The binder covers a mostly greasy patch on the target, a shallow groove between helices edged by a short strand and the loops that flank it. The floor is built from aromatic, leucine, isoleucine and alanine side chains, while an arginine, a glutamine and a few asparagines and threonines bring charge and polarity to the rim. The target is the orange carotenoid-binding protein from Cyanophyceae, a light-sensing protein that helps cyanobacteria shed excess light energy; the chain used here may be only one domain of it. The binder is a minibinder of 91 residues. None of the binders described here has been made or tested: the structures are computed, and so is every effect on binding.

Target sequence: MVATSNQNLISTPVEAVDTAITQFQQLTTDDQLAALWFIYLQTGKAITPAAPGAARLQLAEGLLNQVKAMSHQEQLQFMRNLVEKVNTPETRAYGVLSANTKLAFWYRLAQWMEDGTVIPMPYGYRMSEKGTQTLAKIEWLEFNQQITILRRIVVDMGVDPLA

Starting binder sequence: DNIFYLMVYFFDVFFKYQEQGGNDNVLGVILEQDEDSGDMIAIMILSSGNIVVYRGDEEVRDDDAFLRWLRRKYPEVYRLLMSLLRRYRRR

Predicted starting complex, target first:
Amino acid sequence: MVATSNQNLISTPVEAVDTAITQFQQLTTDDQLAALWFIYLQTGKAITPAAPGAARLQLAEGLLNQVKAMSHQEQLQFMRNLVEKVNTPETRAYGVLSANTKLAFWYRLAQWMEDGTVIPMPYGYRMSEKGTQTLAKIEWLEFNQQITILRRIVVDMGVDPLA
Amino acid sequence: DNIFYLMVYFFDVFFKYQEQGGNDNVLGVILEQDEDSGDMIAIMILSSGNIVVYRGDEEVRDDDAFLRWLRRKYPEVYRLLMSLLRRYRRR
């Protein structure tokens, strides 16, 4: 019965989430973006928008529209700036969003990455060994844990001007 | 962007469900907006084999009435739900 400095595989569900987040945050910026993409691919399969009703409300999504209008290189730099907390008008606009809005923001970007509206995941990108191990740990968790991890990760991004 | 709004709604109710003591793992979710009321609807399929439905800010208490309404008004969504329930209940 020896406690170690390394987190072990016998952690509780809450400890597994905390461990995964800590490991994710130690990754390079591009490994974090790649991991987010792969987690999106797994969790997004469970979420099905059914055919919408005829009467829909148009939502004002100012920041999403700004990012959509960027070039692919600018979009990639914006995503890197979120992870690295670079202070720009765009990362501050993200920073004031609620936690669940930030999570939905990333899901929408990832959907746009699938059709090329936003810069797609580069073919042949190679994650580091630590990145691959962290992603595998998260992929082994249940859907609820994965969504909880994603929410905490995306809340940490950007620049909150009120903090 | 209707999809963005539906995703915000889903995450709001998903975490509300957990805060209210819901701890069953979610296996799948169907998101819909009722054309008459404008209400957002989230149908969460749980690992227990049960469903939890939110309409607007409130959990639907009478699942049978909701399913009868869904079958009548959005039969394609109803058929999708029944198909997913058959799949997930075998896990």
């Amino acid at each position: 019965m020896v406690a170690t400095s390394n987190q072990n595989l016998i952690s509780t569900p809450v400890e597994a989430v905390d461990t995964a987040i800590t490991q994710f945050q130690q990754l390079t910026t591009d490994d974090q973006l790649a991991a987010l993409w792969f987690i999106y691919l797994q969790t997004g399969k469970a979420i099905t928008p059914a055919a919408p009703g005829a009467a829909r409300l148009q939502l004002a999504e100012g920041l999403l529209n700004q990012v959509k209008a960027m070039s692919h290189q600018e979009q990639l730099q914006f995503m890197r700036n979120l992870v690295e907390k670079v202070n720009t008008p765009e990362t501050r606009a993200y920073g004031v969003l609620s936690a669940n809005t930030k999570l939905a923001f990333w899901y929408r970007l990832a959907q746009w990455m699938e059709d090329g509206t936003v810069i797609p995941m580069p073919y042949g990108y190679r994650m580091s060994e630590k990145g691959t191990q962290t992603l595998a740990k998260i992929e082994w968790l249940e859907f609820n844990q994965q969504i909880t991890i994603l929410r905490r990760i995306v809340v940490d991004m950007g620049v909150d001007p009120l903090a | 962007d209707n999809i963005f709004y539906l995703m915000v709604y889903f995450f709001d109710v998903f975490f509300k469900y957990q805060e209210q003591g819901g701890n069953d793992n979610v296996l799948g979710v169907i998101l819909e907006q009722d054309e008459d009321s404008g209400d957002m609807i989230a149908i969460m399929i749980l690992s227990s084999g049960n469903i939890v439905v939110y309409r607007g800010d409130e959990e639907v208490r009478d699942d049978d009435a909701f399913l009868r309404w869904l079958r009548r008004k959005y039969p394609e969504v109803y058929r999708l739900l029944m198909s997913l329930l058959r799949r997930y209940r075998r896990r």

In the starting design, the binder's first helix does most of the work. Its Phe4, Met7, Phe10, Phe11, Phe14 and Phe15 run along the target's helices, touching residues from Leu64 and Ala104 to Phe143 and Ile147. At the start of the chain, binder Asp1 forms a salt bridge with target Arg108. Further along, the binder's first strand pairs backbone to backbone with the target's edge strand around Ala46, Thr48 and Ala50, and binder Val77, on a later helix, rests on target Ala50. Each round below is compared with the working design, meaning the best one so far.

The first round makes two edits, aspartate 1 to tyrosine and glutamine 18 to tyrosine. Together they are predicted to diminish binding greatly, so the working design stays as it is. Asp1 had held target Arg108 through a salt bridge and also reached Glu61; Tyr1 gives up both and settles on target Pro52. Tyr18 does gain a contact with target Asn144, where Gln18 had only grazed Thr148. The likely cost is the lost charge pairing, since an uncharged ring cannot replace it, but the round cannot separate the two edits.

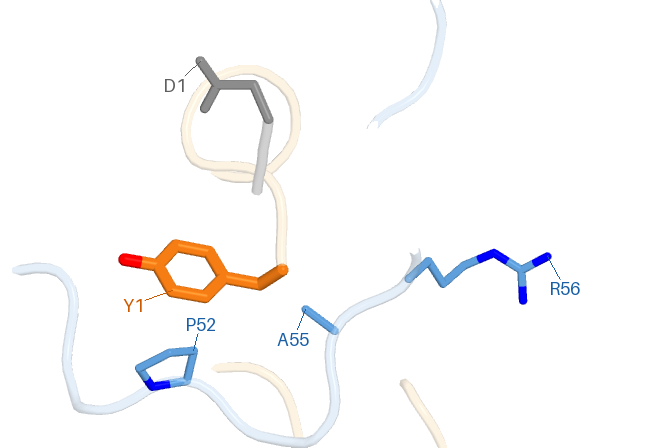
Aspartate 1 to tyrosine, with the old side chain in gray, the new one in orange and target residues Pro52, Ala55 and Arg56 in blue; the old binder is laid onto the new pose. The close-ups each come from a single predicted structure, whose polar contacts are dashed; the discussion ignores those that don't recur across predictions.

The next round pairs phenylalanine 11 to leucine, on the first helix, with glutamate 32 to valine, on the first strand. Predicted affinity increases, and both edits are carried forward. At position 11 the ring had touched target Asn100, Leu103, Ala104, Tyr107 and Ile147; the smaller leucine keeps the first three and lets go of Tyr107 and Ile147. At position 32, the glutamate had lain against target Ala51, and valine sits near Ala50 and Ala51 with only light contact. A charged group gains little beside alanines, so removing it may help, but this round alone does not show which edit matters.

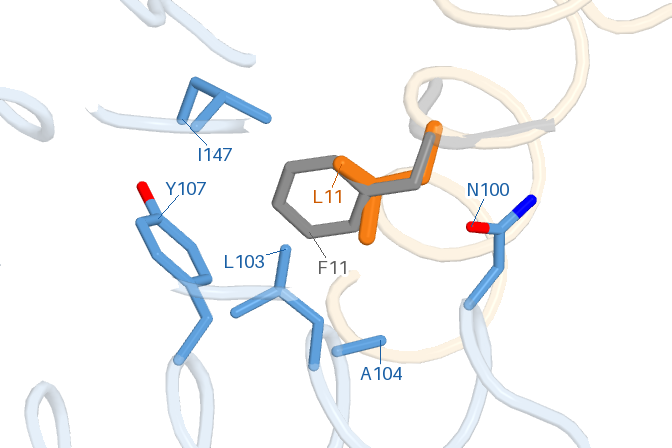
Phenylalanine 11 to leucine, shown with target residues Asn100, Leu103, Ala104, Tyr107 and Ile147.

Position 11 is edited again, this time leucine 11 to phenylalanine, with Val32 left in place. The change is predicted to stabilize the complex further, and it joins the working design. Phe11 recovers target Tyr107 and Ile147 while holding on to Asn100, Leu103 and Ala104. The inference is that a large aromatic side chain fills this part of the groove better than leucine does. It also casts light on the previous round: since phenylalanine is favored over leucine here, the earlier gain probably came from valine 32. The working design now differs from the start only at that position.

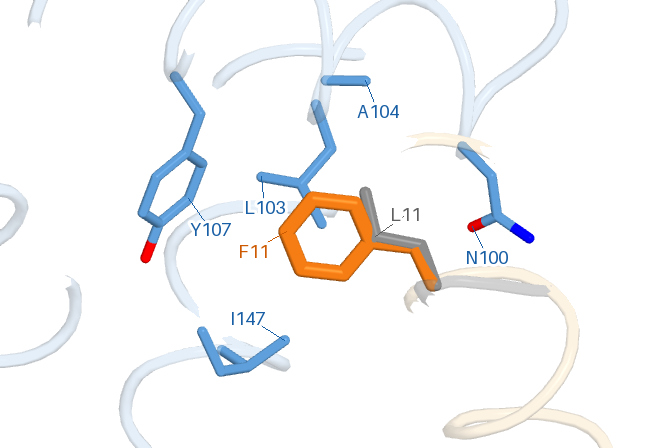
Leucine 11 to phenylalanine, shown with target residues Asn100, Leu103, Ala104, Tyr107 and Ile147.

Now isoleucine 3 to lysine, near the start of the first helix. The edited binder is predicted to bind more weakly, and the edit is dropped. Ile3 had rested against target Arg108; Lys3 makes only slight contact with Arg108 and Gln111. Lysine and arginine are both positively charged, so repulsion is a plausible reason. Elsewhere, binder Val77 also loses its contact with target Ala50.

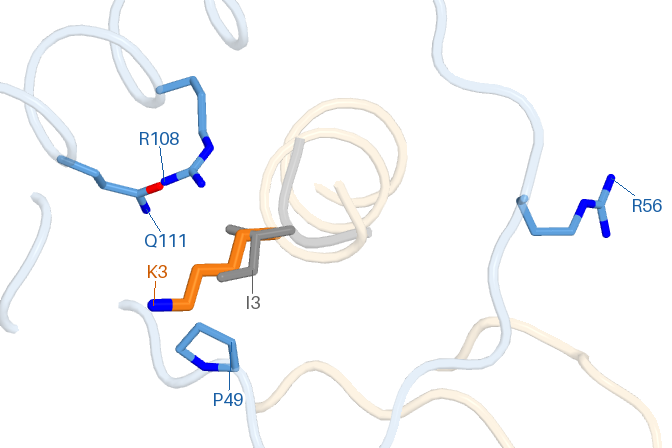
Isoleucine 3 to lysine, shown with target residues Pro49, Arg56, Arg108 and Gln111.

Phenylalanine 14 to valine comes next, in the middle of the first helix. Predicted affinity falls sharply, and Phe14 stays. The ring had touched target Phe143, Asn144 and Ile147 together, whereas Val14 reaches only Ile147. A side chain this much smaller probably leaves the space beside Phe143 poorly filled. Several contacts farther away go too, including those of binder Val29 with target Ile47 and of Val77 with Ala50.

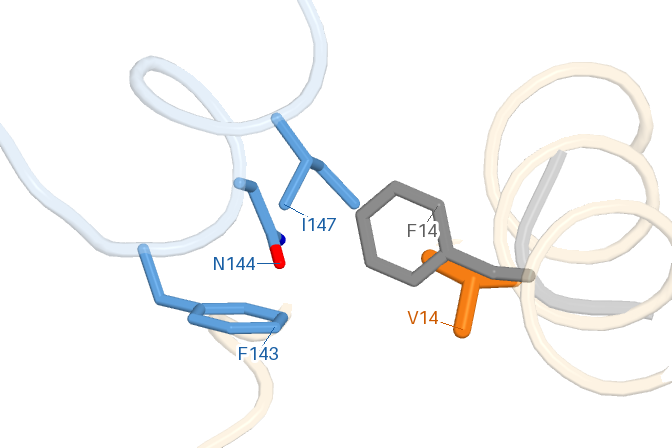
Phenylalanine 14 to valine, shown with target residues Phe143, Asn144 and Ile147.

The following edit, leucine 31 to serine, falls on the strand that pairs with the target's edge. It is predicted to destabilize the complex, and the working design keeps Leu31. The backbone hydrogen bonds to target Thr48 and Ala50 survive, as they can when only the side chain changes. What differs is the side chain itself: serine is small and polar, which probably suits this greasy neighborhood less well than leucine. The listed contacts at position 31 do not show the loss directly, though binder Val77 again comes away from target Ala50.

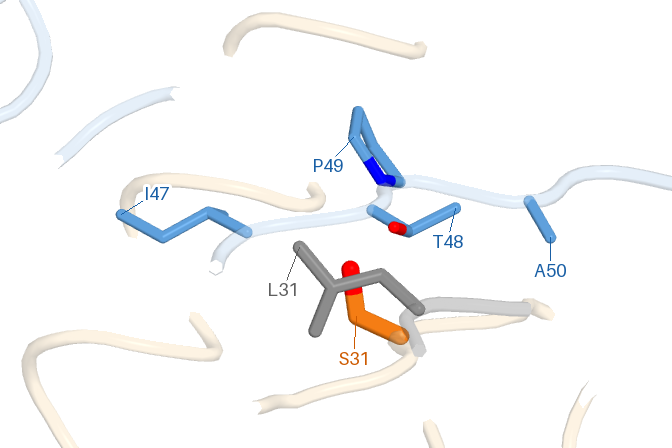
Leucine 31 to serine, shown with target residues Ile47, Thr48, Pro49 and Ala50.

Valine 77 to isoleucine tests a slightly larger side chain at the edge of the interface. Predicted affinity is essentially unchanged, and the edit is not kept. Both side chains rest on target Ala50 and nothing else changes among the contacts. Valine and isoleucine are both nonpolar and similar in shape, so a near-even result is unsurprising.

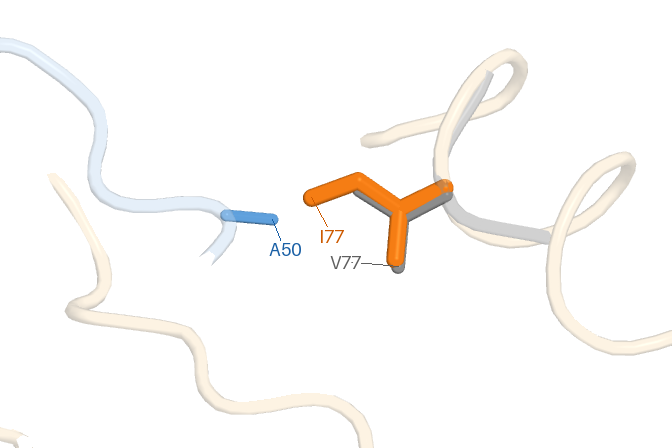
Valine 77 to isoleucine, shown with target residue Ala50.

One added hydroxyl is the whole of the next edit, phenylalanine 10 to tyrosine. It is predicted to diminish binding by a wide margin, so Phe10 remains. Phe10 had bridged target Ile47 and Phe143; Tyr10 still touches Ile47 but no longer meets Phe143. The hydroxyl probably sits badly among these nonpolar side chains, with no new hydrogen bond to the target to pay for it.

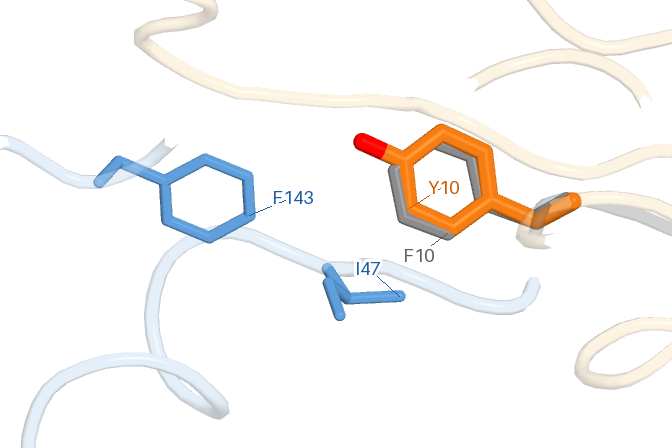
Phenylalanine 10 to tyrosine, shown with target residues Ile47 and Phe143.

Position 1 returns with aspartate 1 to phenylalanine, now as a single edit. The binder is predicted to bind more weakly, and Asp1 stays. The new ring touches target Pro49, Ala51 and Ala55, so it does find nonpolar partners, but the salt bridge with Arg108 is gone. As with the earlier tyrosine, an uncharged aromatic seems a poor exchange for a negative charge facing an arginine.

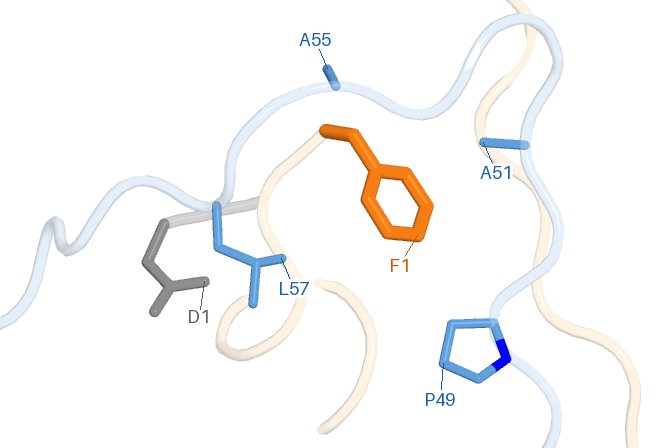
Aspartate 1 to phenylalanine, shown with target residues Pro49, Ala51, Ala55 and Leu57; the old binder is laid onto the new pose.

Back on the strand, the edit is valine 29 to threonine, a swap of similar size but different polarity. Predicted affinity decreases, and the working design is unchanged. The backbone hydrogen bonds with target Ala46 and Thr48 hold, while the side chain's contact with Ile47 disappears. A polar hydroxyl in place of a methyl is probably less welcome beside isoleucine.

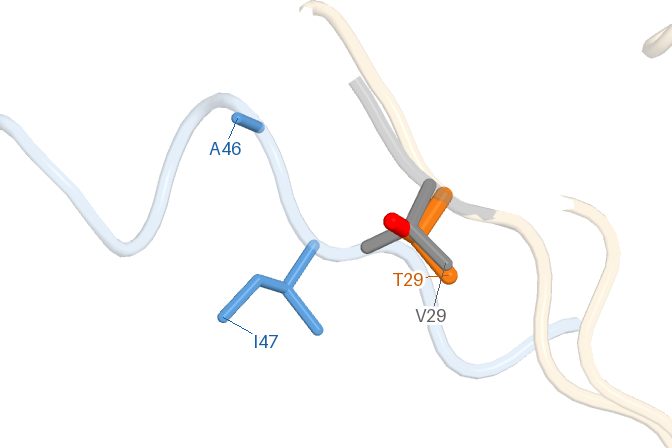
Valine 29 to threonine, shown with target residues Ala46 and Ile47.

Two edits follow together: isoleucine 3 to tryptophan and leucine 27 to methionine. The pair is predicted to destabilize the complex severely, and neither is kept. On its own account Trp3 looks busy, touching target Pro49, Tyr107, Arg108 and Gln111 where Ile3 met only Arg108. Yet binder Phe4 loses Arg108, and both Met7 and Val8 lose Ala104. The large ring may push its neighbors out of place. Met27 stays as loosely placed near target Ala46 as Leu27 was, though its share in the result cannot be isolated.

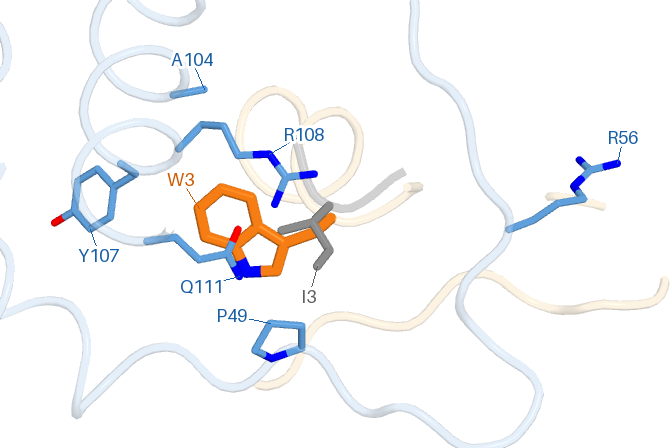
Isoleucine 3 to tryptophan, shown with target residues Pro49, Arg56, Ala104, Tyr107, Arg108 and Gln111.

Another double change takes phenylalanine 15 to leucine and valine 29 to leucine. Predicted affinity is far lower, and both edits are set aside. Leu29 keeps everything Val29 had, namely the backbone bonds with target Ala46 and Thr48 and the contact with Ile47. Leu15, by contrast, gives up Phe15's contact with Ile147 and only brushes Asn100 and Arg151. Loss of aromatic bulk at position 15 is a reasonable suspect, but no round tests it alone. Binder Phe4 and Phe10 also lose contacts.

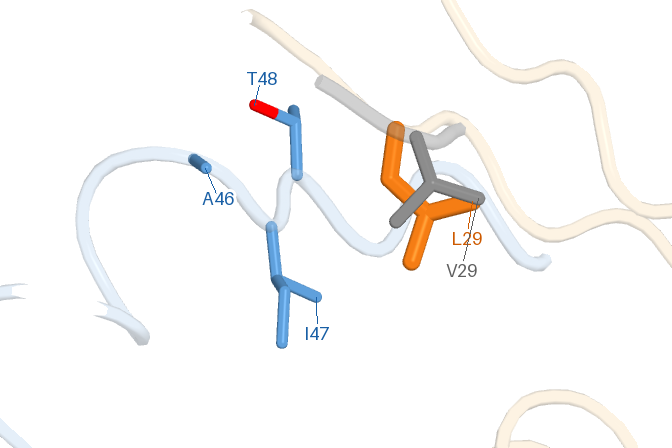
Valine 29 to leucine, shown with target residues Ala46, Ile47 and Thr48.

The next pair is phenylalanine 14 to isoleucine and valine 32 to proline. It is predicted to bind much more weakly, and the working design stands. Here the model does not settle on a trustworthy placement of the binder, so there are no contacts to read. Proline lacks the backbone hydrogen that strands use for pairing, and isoleucine is not aromatic; either could contribute, and the round does not tell them apart.

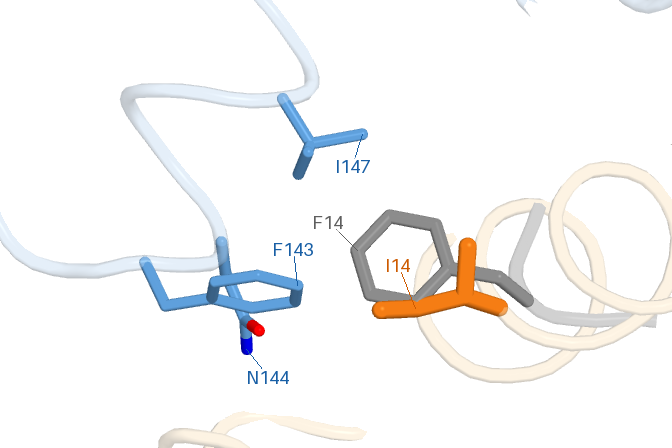
Phenylalanine 14 to isoleucine, shown with target residues Phe143, Asn144 and Ile147.

In the loop before the first strand, valine 26 to isoleucine adds a single carbon. Predicted affinity increases, and the edit is carried forward. Ile26 keeps both of Val26's contacts, resting on target Phe143 and hydrogen-bonding through its backbone to Asn144. Slightly more nonpolar surface against Phe143 may be the reason, but the contacts do not settle it. Elsewhere, binder Asn2 gains a hydrogen bond to the backbone of Pro52, while Asn25 loses its packing on Asn144 and Val29 its contact with Ile47.

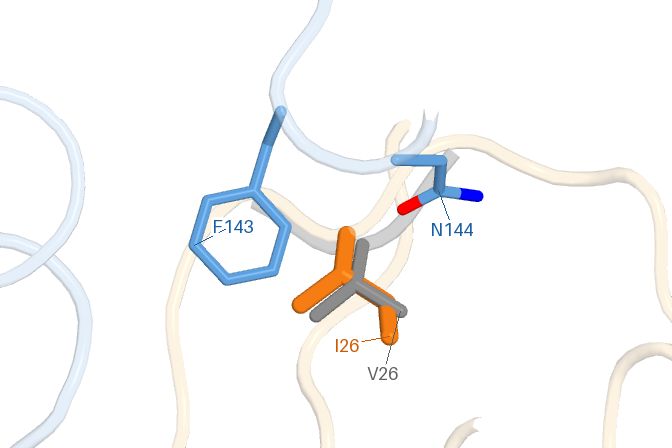
Valine 26 to isoleucine, shown with target residues Phe143 and Asn144.

Phenylalanine 4 to isoleucine trades a ring for a branched chain on the first helix. The predicted strength of binding barely moves, and Phe4 is retained. Phe4 touches target Leu64, Ala104, Phe105 and Arg108; Ile4 keeps Leu64 and Ala104 and swaps the other two for Ala60 and Glu61. Both side chains are nonpolar, and the exchanged contacts seem to balance out.

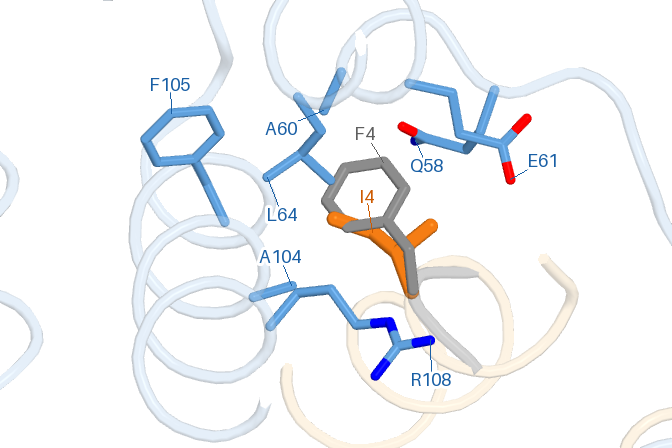
Phenylalanine 4 to isoleucine, shown with target residues Gln58, Ala60, Glu61, Leu64, Ala104, Phe105 and Arg108.

This round combines asparagine 2 to lysine with phenylalanine 14 to tyrosine. Together they are predicted to diminish binding heavily, and neither enters the working design. Lys2 loses the hydrogen bond to the backbone of target Pro52 and lies near Arg56, another positive charge. Tyr14 keeps Phe143 and Ile147 and even gains a hydrogen bond to Asn144, but binder Phe10 loses Phe143 and Ile26 loses its backbone bond to Asn144. The new polar contact evidently does not rescue the pair, and the blame cannot be divided.

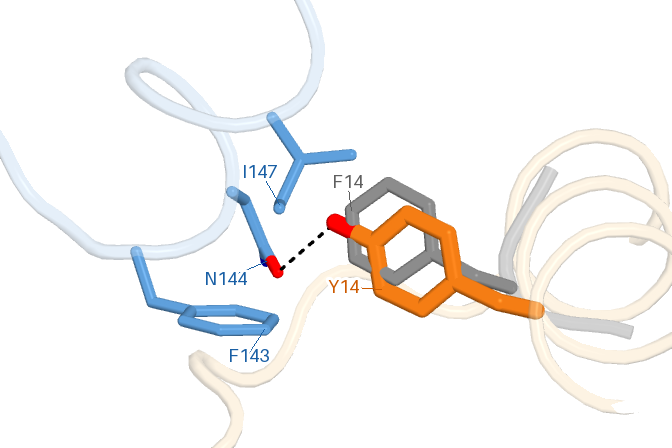
Phenylalanine 14 to tyrosine, shown with target residues Phe143, Asn144 and Ile147.

Aspartate 24 to phenylalanine then replaces a charged loop residue with a large nonpolar one. Predicted affinity stays about level, and Asp24 is kept. The contact here is a hydrogen bond from the binder's backbone to target Asn144, and it is present with either residue. Because neither side chain meets the target, its identity probably matters little.

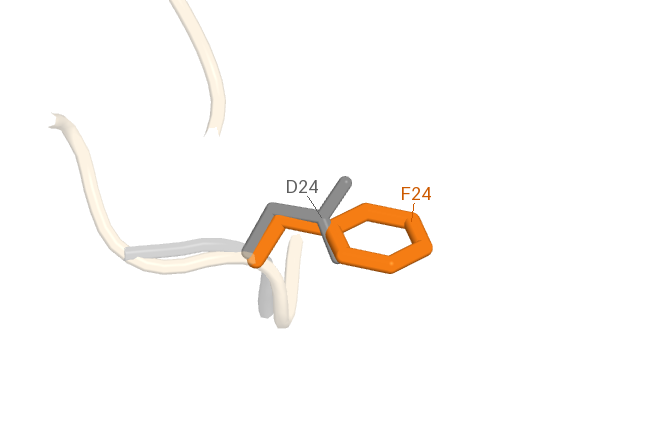
Aspartate 24 to phenylalanine, a position where no target residue lies close enough to be drawn.

That is the last round, and the best design overall is the one reached with isoleucine 26. It differs from the start at two positions, valine 32 in place of glutamate and isoleucine 26 in place of valine, and its predicted affinity is much higher than the starting design's.

Final binder sequence: DNIFYLMVYFFDVFFKYQEQGGNDNILGVILVQDEDSGDMIAIMILSSGNIVVYRGDEEVRDDDAFLRWLRRKYPEVYRLLMSLLRRYRRR

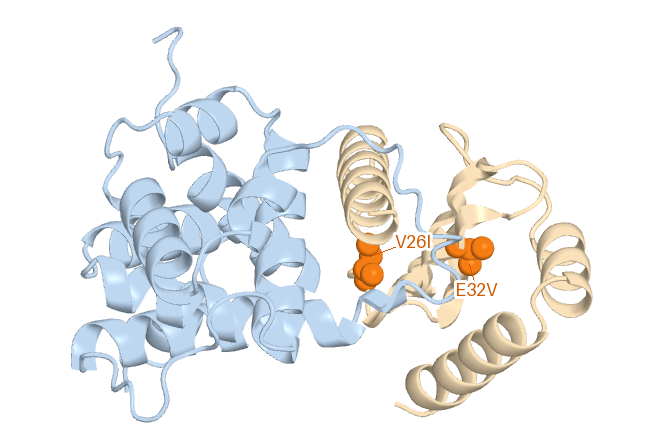
The whole final complex, with the target in pale blue, the binder in pale orange and the side chains that differ from the start as orange spheres.

For this target, the predictions favor a first helix that presents large aromatic side chains to the groove. Phenylalanine at binder position 10 meets target Ile47 and Phe143, and even one added hydroxyl there is costly. Phenylalanine at 11 is favored over leucine, with Tyr107 and Ile147 as the extra partners. At 14, phenylalanine is clearly preferred to valine; isoleucine and tyrosine also fare badly, though each was tried alongside another edit. Phenylalanine at 15 looks worth keeping, with the same caution. Position 4 is more tolerant and accepts phenylalanine or isoleucine.

Near the start of the chain, a negative charge at position 1 suits target Arg108, and aromatic replacements do not make up for it. Position 3 favors a modest nonpolar side chain: lysine is unfavorable beside that arginine, and tryptophan appears too large, although it was tested only in a pair.

Along the strand, the backbone pairing with the target's edge needs nonpolar side chains to support it. Leucine at 31 is preferred to serine, and valine at 29 to threonine. Valine at 32 is probably better than glutamate, while proline there is a risk not tested alone. Isoleucine at 26 is favored over valine beside Phe143. Positions 24 and 77 leave room for choice, at least between the residues tried. Above all, the predictions advise against polar groups or shrunken side chains in the greasy center, against positive charge near Arg108, and against judging an edit by how many new contacts it makes.